Antibody Fv variants against a tail fiber assembly protein

The target was a tail fiber assembly protein from Enterobacterales.

Target sequence: MMKYLYVNNLAYPYELKSLYVEKGEWPEEKGVDIDEVIFREYFYDTPPEGKYRCVGEDGLPAWVDIPPPTREEQIG

Starting Fv, heavy (H:) and light (L:) chains, each numbered sequentially: VH: QVQLVQSGAEVKKPGASVKVSCKASGYTLRYYLIHWVRQAPGQGLEWMGYIDSQNGITKYNEKFKGKATMTSDTSASTAYMELSSLRSDDTAVYYCARPRLNYYGGLAYWGQGTTVTVSS VL: DIVMTQSPSTLSASVGDRVTITCKASQSVFFMLAWYQQKPGKAPKLLISDASRLQSGVPSRFSGSGSGTEFTLTISSLQPDDFATYFCQQDVFPPETFGQGTKLEIK

Structure prediction before any mutation:
Amino acid sequence: MMKYLYVNNLAYPYELKSLYVEKGEWPEEKGVDIDEVIFREYFYDTPPEGKYRCVGEDGLPAWVDIPPPTREEQIG
Amino acid sequence: QVQLVQSGAEVKKPGASVKVSCKASGYTLRYYLIHWVRQAPGQGLEWMGYIDSQNGITKYNEKFKGKATMTSDTSASTAYMELSSLRSDDTAVYYCARPRLNYYGGLAYWGQGTTVTVSS
Amino acid sequence: DIVMTQSPSTLSASVGDRVTITCKASQSVFFMLAWYQQKPGKAPKLLISDASRLQSGVPSRFSGSGSGTEFTLTISSLQPDDFATYFCQQDVFPPETFGQGTKLEIK
Repeated sequence: MMKYLYVNNLAYPYELKSLYVEKGEWPEEKGVDIDEVIFREYFYDTPPEGKYRCVGEDGLPAWVDIPPPTREEQIG
Repeated sequence: QVQLVQSGAEVKKPGASVKVSCKASGYTLRYYLIHWVRQAPGQGLEWMGYIDSQNGITKYNEKFKGKATMTSDTSASTAYMELSSLRSDDTAVYYCARPRLNYYGGLAYWGQGTTVTVSS
Repeated sequence: DIVMTQSPSTLSASVGDRVTITCKASQSVFFMLAWYQQKPGKAPKLLISDASRLQSGVPSRFSGSGSGTEFTLTISSLQPDDFATYFCQQDVFPPETFGQGTKLEIK
């Protein structure tokens, strides 16, 4: 059921772990395993309006409000 | 109205460098990756890498490590890609693009492309 | 790297035809496959994300199907505006590779 390692706001598929290990890119950090349901909500489905994905307090993905653009970001 | 506007075409000699800009509007650059994709004349699309503007972390296609350097300036809402030690086979159109979601979901928004021509 | 192989490389068809373009991955990419349309001198346009999610503003005659290693893009009734080059792309494992393209030409 648990198919992904979630760490640093990224999801790493266990099915591809050997490829990541071969490149030296499988994360060493402590993370949490997530299932396909959580992966689809946060990495596939359209985010709730005005939100973006972050690492929550429990180490799982969470939706956080996008701050309004700063004056600089609006002007460019 | 998410929009990515790239800098204009460049003609360079071999050995020179070029820096292409990609100005984002209609969203906050910090919260989405910017990918770079190249297309040589008459060829297909080739993924070069991405930059995460929130933390400056980059991921490069190994083919372009040492050739391309990706940066961003969130206060200017602009991502950059610099190509160094240009050769004639670096002649291509270079696109910036943003995914539908933060990291996934296909490249939903594209810049108009920047043609870089390297000739002696 | 995950190799994406499209077939056919070139396809000739008439207005009104049903056409299918296939994309094969050398390893499972799950549902994380996108389809793009590109016309000469223009940037690619995302048609379908996540194997089958039709993008806003894309005509419903376009559809995508498949998962794992084999995917199809179908145009149910070809229109003059559909003559273009089509690319698939996986975005699960870097480098996020594209297929070589399929040029759809008018017969």

All structures and binding outcomes here were predicted by a model, and none was measured in an experiment.

Trial 1. The edit L:M32→F replaced a CDR-L1 methionine that lay against target F39 (target residues carry no prefix). It was predicted to be neutral, and the starting design remained the baseline. The phenylalanine also rested on F39, which suggests that either hydrophobic side chain could serve there.

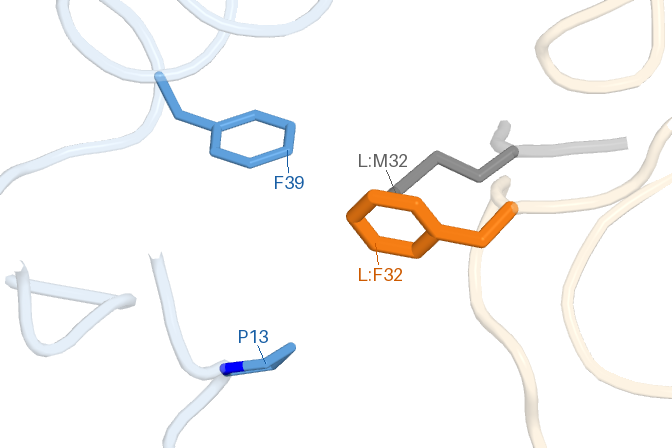
L:M32→F beside P13 and F39, with the old side chain in gray, the new one in orange and target residues in blue. Dashes in these pictures mark polar contacts in a single prediction; the discussion ignores those that don't recur across predictions.

Trial 2. In CDR-L3, L:V92→F enlarged a valine that touched L16. The variant ranked lower than the baseline and was dropped. The model could not place it on the target with confidence, so there were no new contacts to interpret. Possibly the ring was too large for the space beside L16.

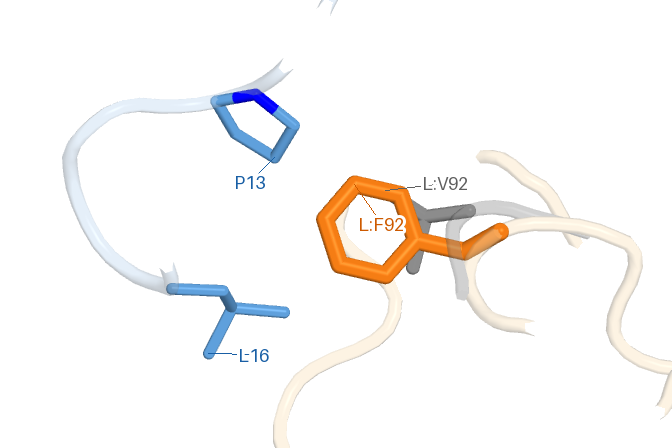
L:V92→F, shown with target P13 and L16.

Trial 3. H:K59→Y in CDR-H2 was combined with H:N102→D and H:Y103→V in CDR-H3. The lysine had formed a salt bridge with E25, the asparagine had grazed Y52 and R53, and the tyrosine had leaned on L10. The set was predicted to boost binding and became the baseline. H:D102 now made a salt bridge with R53, H:Y59 hydrogen-bonded to K23 and E25 while lying against E25, and H:V103 only brushed L10 and R53. Elsewhere, H:Y104 reached F39, while H:Y31 left P67, L:R53 stopped packing against Y44, and H:K23 lost its bond to the G76 backbone. Placing a carboxylate beside the target's arginine was a plausible source of the gain, although no edit was tested alone.

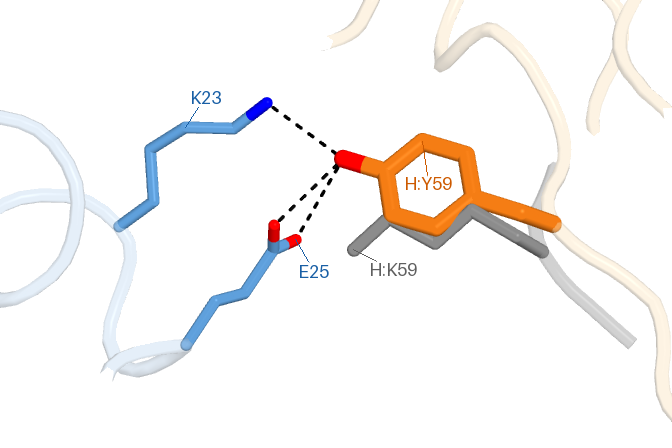
H:K59→Y next to target K23 and E25.

Trial 4. The light chain received L:Q27→E, L:F31→I and L:P94→N. Beforehand, the glutamine had touched L19, the phenylalanine had sat against F39, R40 and Y44, and the proline's backbone had hydrogen-bonded to K23. This variant outperformed the baseline in silico, and all three edits were carried forward. L:E27 stayed on L19, though near the like-charged E22, while L:I31 had no consistent partner and L:N94 scarcely reached E25. The pose shifted, bringing H:Y31 onto P67, H:L101 onto F43 and H:Y104 onto L10, and taking H:Y59 away from K23 and E25. The edited residues' own contacts did not explain the result; better seating of the heavy chain may have.

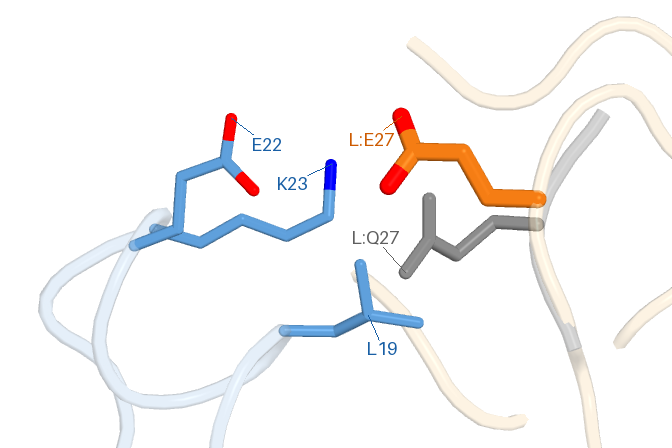
L:Q27→E near target L19, E22 and K23, with the old binder laid onto the new pose.

Trial 5. This trial joined H:R100→E, H:Y104→Q and L:F30→L. H:R100 had hydrogen-bonded to the Y44 backbone, H:Y104 had touched L10 and F43 and bonded to the A11 backbone, and L:F30 had nestled among Y4, P13, E15 and L16. The combination was predicted to be strongly deleterious and was discarded. H:E100 found no stable contact, H:Q104 kept L10 and F43 without the A11 bond, and L:L30 no longer reached Y4. L:R53 also lost a hydrogen bond to T46, L:V92 traded L16 for Y20, and H:D102 gained a bond to the R53 backbone. A glutamate cannot donate a hydrogen bond to a backbone carbonyl as arginine can, which may have contributed, but the three effects were not separable.

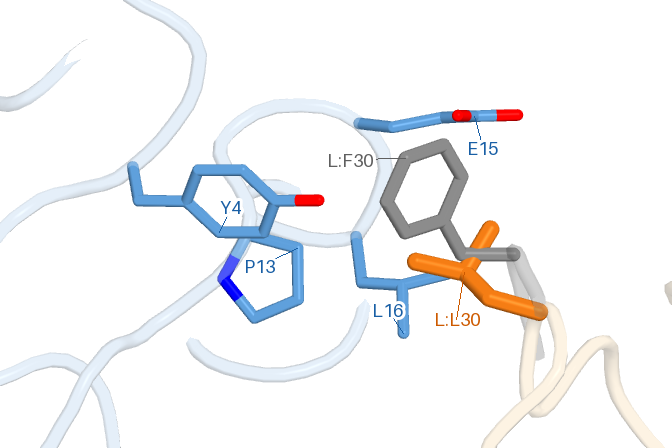
L:F30→L among target Y4, P13, E15 and L16.

Trial 6. H:L101→W changed the CDR-H3 leucine that fitted against F43, Y44 and P47. It was predicted to diminish binding, so the leucine stayed. The tryptophan touched T46 and P47, giving up both aromatic partners. H:Y104 lost L10 and L:R53 lost its bond to T46, while framework residue H:K23 picked up G76. The indole was probably too bulky to sit where the leucine had.

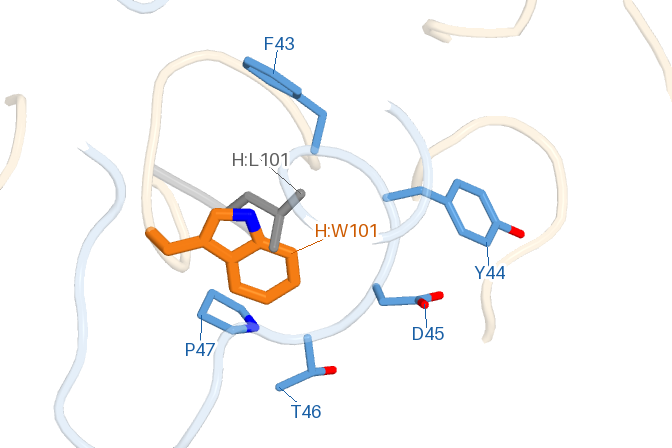
H:L101→W alongside the target stretch from F43 to P47.

Trial 7. The edits were H:Y31→T, H:R100→S and H:V103→L. In the baseline, the CDR-H1 tyrosine lay against Y52, I66 and P67, the arginine bonded to the Y44 backbone, and the valine had settled on L10. The variant ranked far lower and was not kept. No reliable pose emerged. Shortening both a broad aromatic side chain and a long hydrogen-bond donor could have removed much of the heavy chain's support, though no single edit could be blamed.

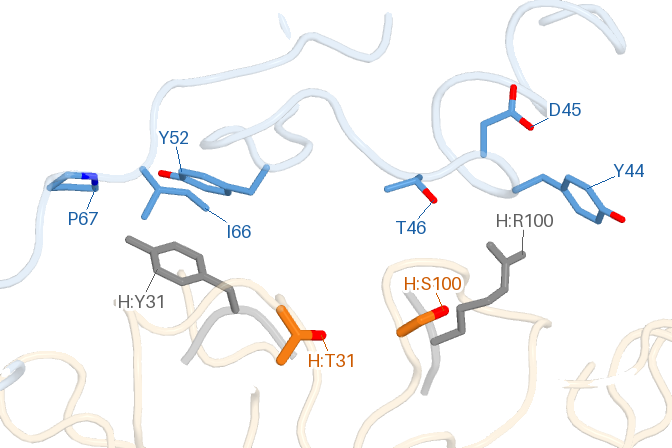
H:Y31→T and H:R100→S, with target residues including Y44, Y52, I66 and P67.

Trial 8. H:Y31→W, L:R53→F and L:F93→R altered three different loops. H:Y31 had covered Y52, I66 and P67. L:R53, in CDR-L2, had lain along Y44 and hydrogen-bonded to its backbone and to T46, and L:F93 had contacted L16, L19, Y20 and K23. Together the edits underperformed by a wide margin in silico, leaving the baseline unchanged. The placement of the Fv was uncertain. Putting a charge on a largely hydrophobic patch and removing the hydrogen-bonding group of L:R53 were both possible causes.

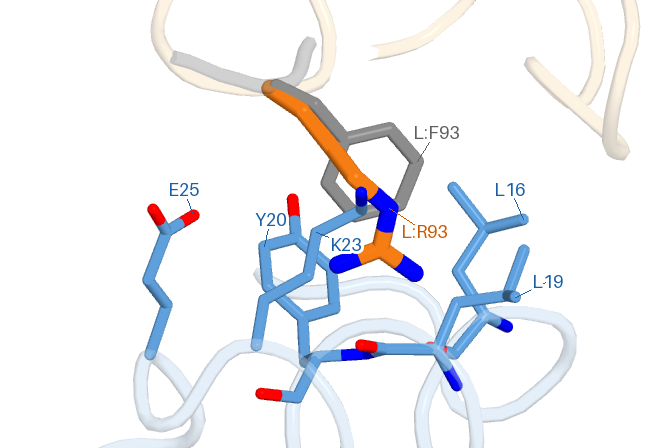
L:F93→R with target L16, L19, Y20, K23 and E25, the variant laid onto the earlier design's pose.

Trial 9. H:Y104→L came with L:V29→F and L:N94→G. The tyrosine had engaged L10, F43 and the A11 backbone, whereas L:V29 had only skimmed L16 and L:N94 had done the same with E25. Predicted binding fell sharply, and the edits were set aside. Without a dependable pose, the contacts offered no explanation. Extra bulk within CDR-L1 or a more flexible CDR-L3 might have mattered as much as the lost tyrosine.

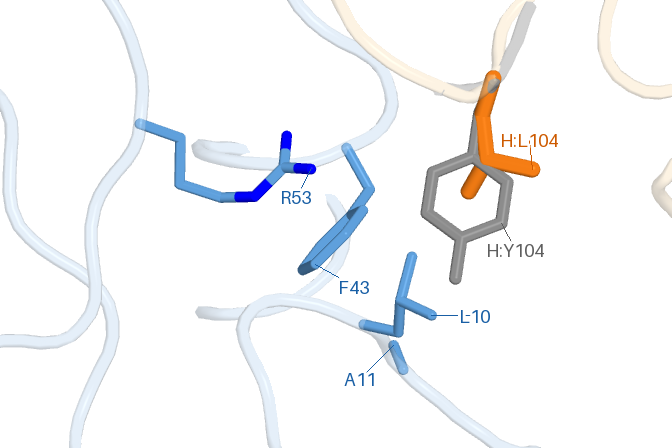
H:Y104→L amid target L10, A11, F43 and R53.

Trial 10. Two reversions, H:Y59→K and L:E27→Q, accompanied H:R100→E. By now H:Y59 had no persistent contact, while L:E27 lay on L19 near E22 and H:R100 bonded to the Y44 backbone. The variant ranked much lower, and the baseline stood. Neither H:K59 nor H:E100 engaged the target steadily, and L:Q27 only grazed L19. L:V92 gained a backbone hydrogen bond to Y20, but H:Y104 lost L10 and L:R53 lost T46. The charge reversal at H:100 was shared with trial 5, making it the leading suspect, although it was never isolated.

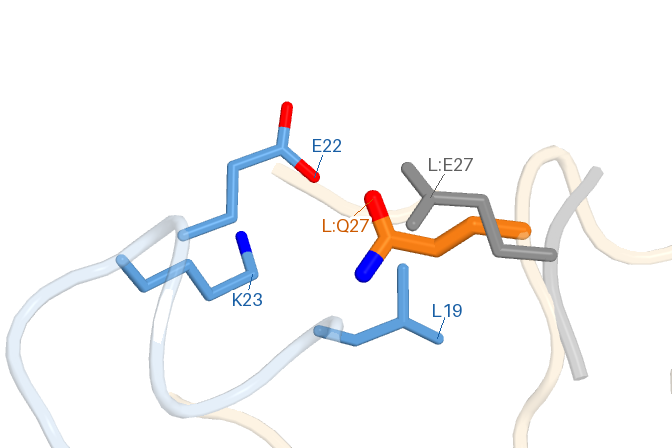
L:E27→Q beside target L19, E22 and K23.

Trial 11. L:E27→Y put an aromatic ring in place of the glutamate that touched L19 and sat close to E22. This single edit was predicted to be highly deleterious and was rejected. The model no longer settled on a trustworthy pose. Any relief of charge repulsion was apparently outweighed, perhaps because a position that accommodated slender glutamine and glutamate had no room for a rigid ring.

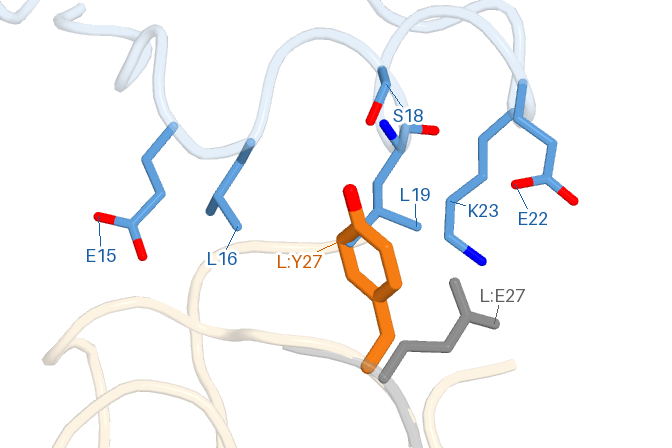
L:E27→Y near target residues including E15, L19 and E22, the variant laid onto the earlier design's pose.

Trial 12. L:R53→I replaced the arginine that lay along Y44 and hydrogen-bonded to the Y44 backbone and T46. It was predicted to diminish binding greatly, so the arginine was retained. Isoleucine still touched Y44 but made neither hydrogen bond, and H:Y104 slipped off L10. Because the edit stood alone, it gave good reason to infer that nonpolar contact was insufficient here and that the arginine's polar tip mattered.

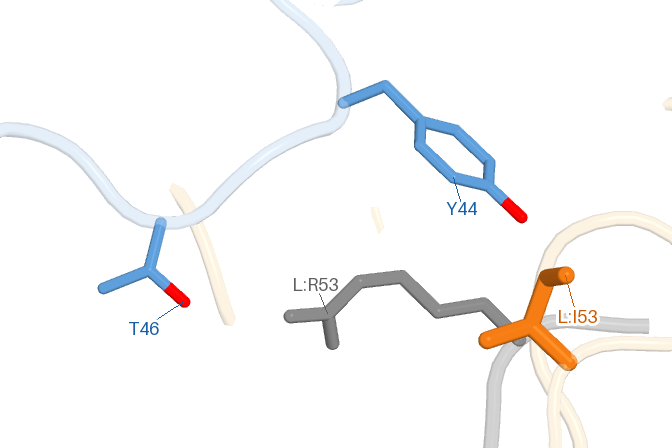
L:R53→I with target Y44 and T46.

Trial 13. H:D102→T, H:Y104→V and L:R53→Y were made together. The aspartate had paired with target R53, the tyrosine had met L10, A11 and F43, and the light-chain arginine had held Y44 and T46. The result ranked far below the baseline and went no further. Its pose was too uncertain to read. Threonine could not have preserved the salt bridge, and trial 12 had shown L:R53 to be sensitive, so several losses may have added up.

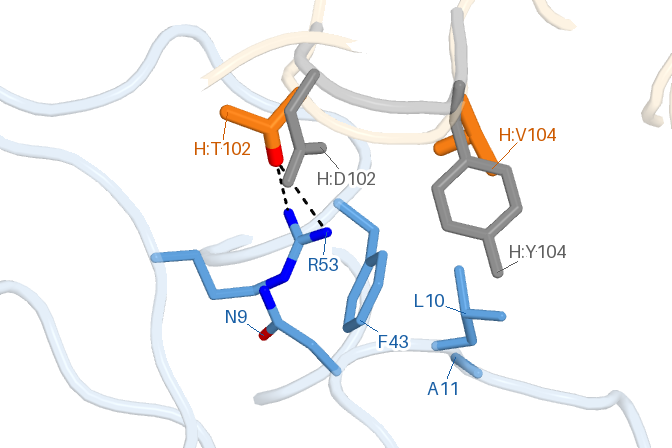
H:Y104→V and H:D102→T, with target N9, L10, A11, F43 and R53.

Trial 14. H:Y104→D was grouped with L:S28→V and L:M32→F. H:Y104 had contacted L10, A11 and F43. The other two had made only glancing contacts, L:S28 with E15, L16 and L19, and L:M32 with P13 and F39. The variant underperformed severely in silico and was dropped. Again there was no convincing pose. L:M32→F had been neutral in the starting design, so a charge beside hydrophobic L10 and F43 seemed a likelier cause, though the light-chain edits could not be excluded.

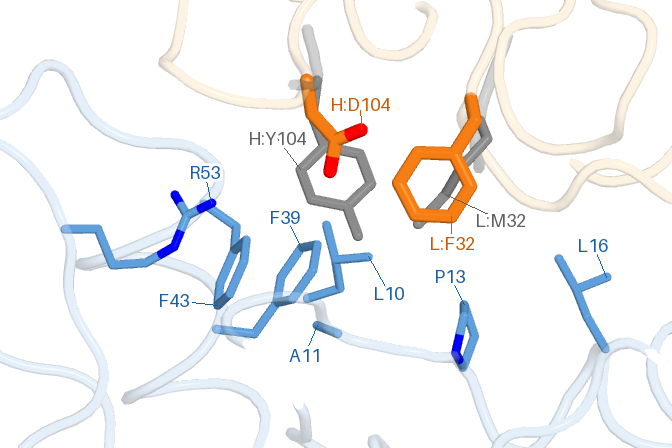
L:M32→F and H:Y104→D, with target residues including L10, P13, F39 and F43.

Trial 15. H:Y104→Q was tried alone, replacing the tyrosine that rested on L10 and F43 and bonded to the A11 backbone. It was predicted to be beneficial and entered the baseline. The glutamine gave up L10 and A11 but stayed against F43 and hydrogen-bonded to its backbone. A neutral, flexible amide may have suited this spot by reaching the main chain while still covering F43. The result also suggested that the drop in trial 5 arose from the other edits or from the combination.

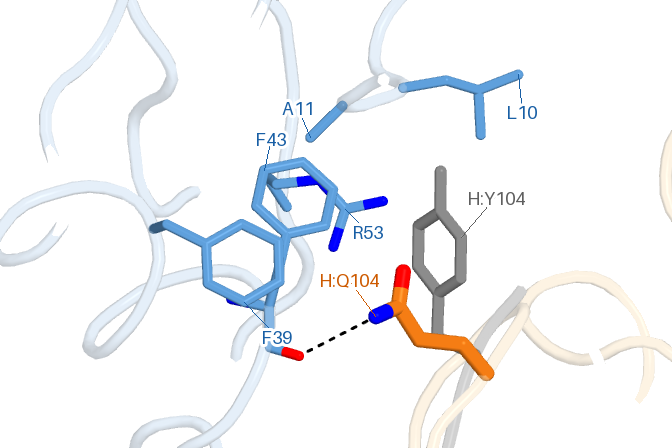
H:Y104→Q among target L10, A11, F39, F43 and R53.

Trial 16. This trial combined H:R100→Y, H:D102→N and L:E27→Q. The arginine had bonded to the Y44 backbone, the aspartate had formed the salt bridge with R53, and the glutamate had touched L19 near E22. The set ranked lower and was not adopted. H:Y100 bonded to the F43 backbone, H:N102 touched Y52 and bonded to the R53 backbone, and L:Q27 stayed on L19. H:V103 gained a backbone bond to R53, H:L101 lost Y44, and H:Q104 exchanged its F43 backbone bond for contacts with L10 and A11. The new hydrogen bonds perhaps failed to repay the loss of the salt bridge and of the CDR-H3 contacts with Y44.

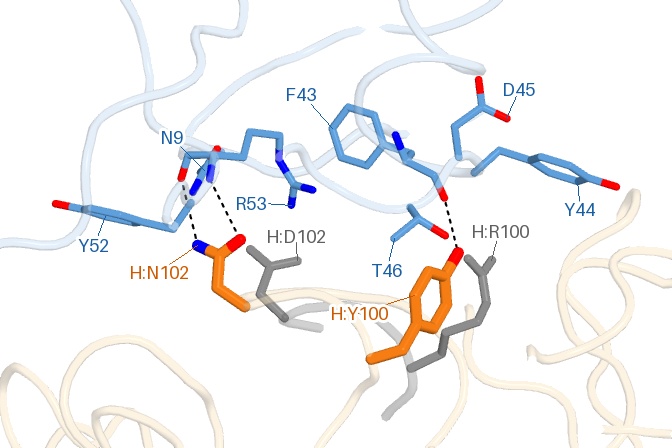
H:R100→Y and H:D102→N, with target residues including F43, Y44, Y52 and R53.

Trial 17. L:N94→L changed a CDR-L3 asparagine that by then had no lasting contact with the target. The edit was predicted to be neutral, and the baseline kept its asparagine. Leucine found no partner either, which probably explained the lack of effect.

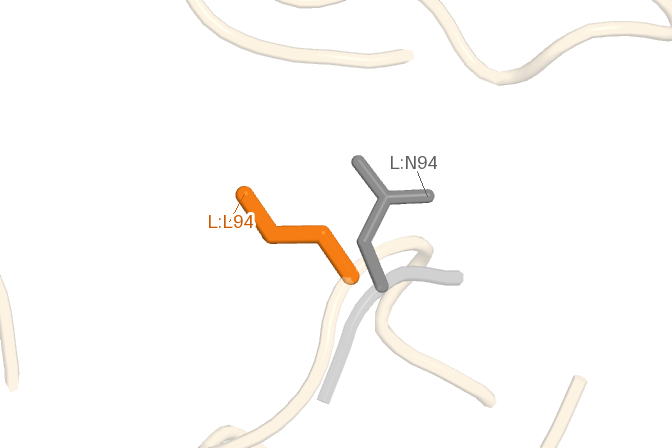
L:N94→L, with no target residue close enough to be drawn.

The best design was the baseline from trial 15, which ranked far higher than the start and had a confidently predicted interface. It carried H:K59→Y, H:N102→D, H:Y103→V, H:Y104→Q, L:Q27→E, L:F31→I and L:P94→N.

Final sequence: VH: QVQLVQSGAEVKKPGASVKVSCKASGYTLRYYLIHWVRQAPGQGLEWMGYIDSQNGITYYNEKFKGKATMTSDTSASTAYMELSSLRSDDTAVYYCARPRLDVQGGLAYWGQGTTVTVSS VL: DIVMTQSPSTLSASVGDRVTITCKASESVFIMLAWYQQKPGKAPKLLISDASRLQSGVPSRFSGSGSGTEFTLTISSLQPDDFATYFCQQDVFNPETFGQGTKLEIK

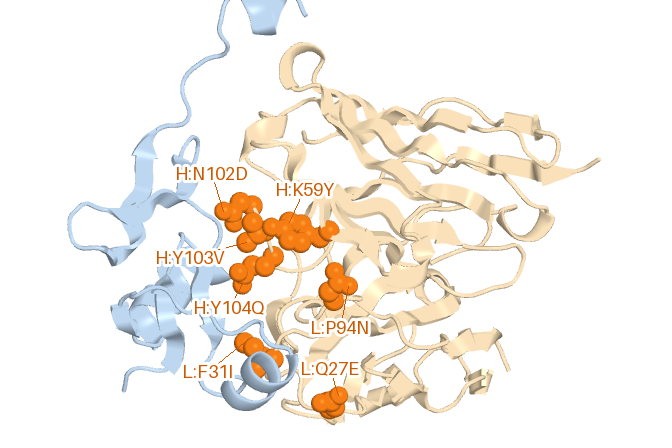
The whole final complex, with the target in pale blue, the binder in pale orange and side chains that differ from the start as orange spheres.

Against this target, the predictions favored a binder that met the F43 to P47 stretch with both packing and hydrogen bonds. That meant leucine at H:101, a neutral amide at H:104 for the F43 backbone, and arginines at H:100 and L:53 for the Y44 backbone and T46, respectively, with L:D50 also against Y44. Single edits supported the choices at H:101, H:104 and L:53. An acid at H:102, facing target R53, appeared favorable in grouped edits, while the salt bridge from H:R30 to E73 went untested.

On the hydrophobic patches, the favored design placed H:Y31 against Y52, I66 and P67, and surrounded L16 with aromatic L:F30 and L:F93 and compact L:V92. The predictions argued against large rings at H:101, L:27 and L:92 and against a purely nonpolar side chain at L:53. With less certainty, they also disfavored acids at H:100 or H:104 and a positive charge at L:93. L:32 and L:94 each tolerated the one substitution tried there alone.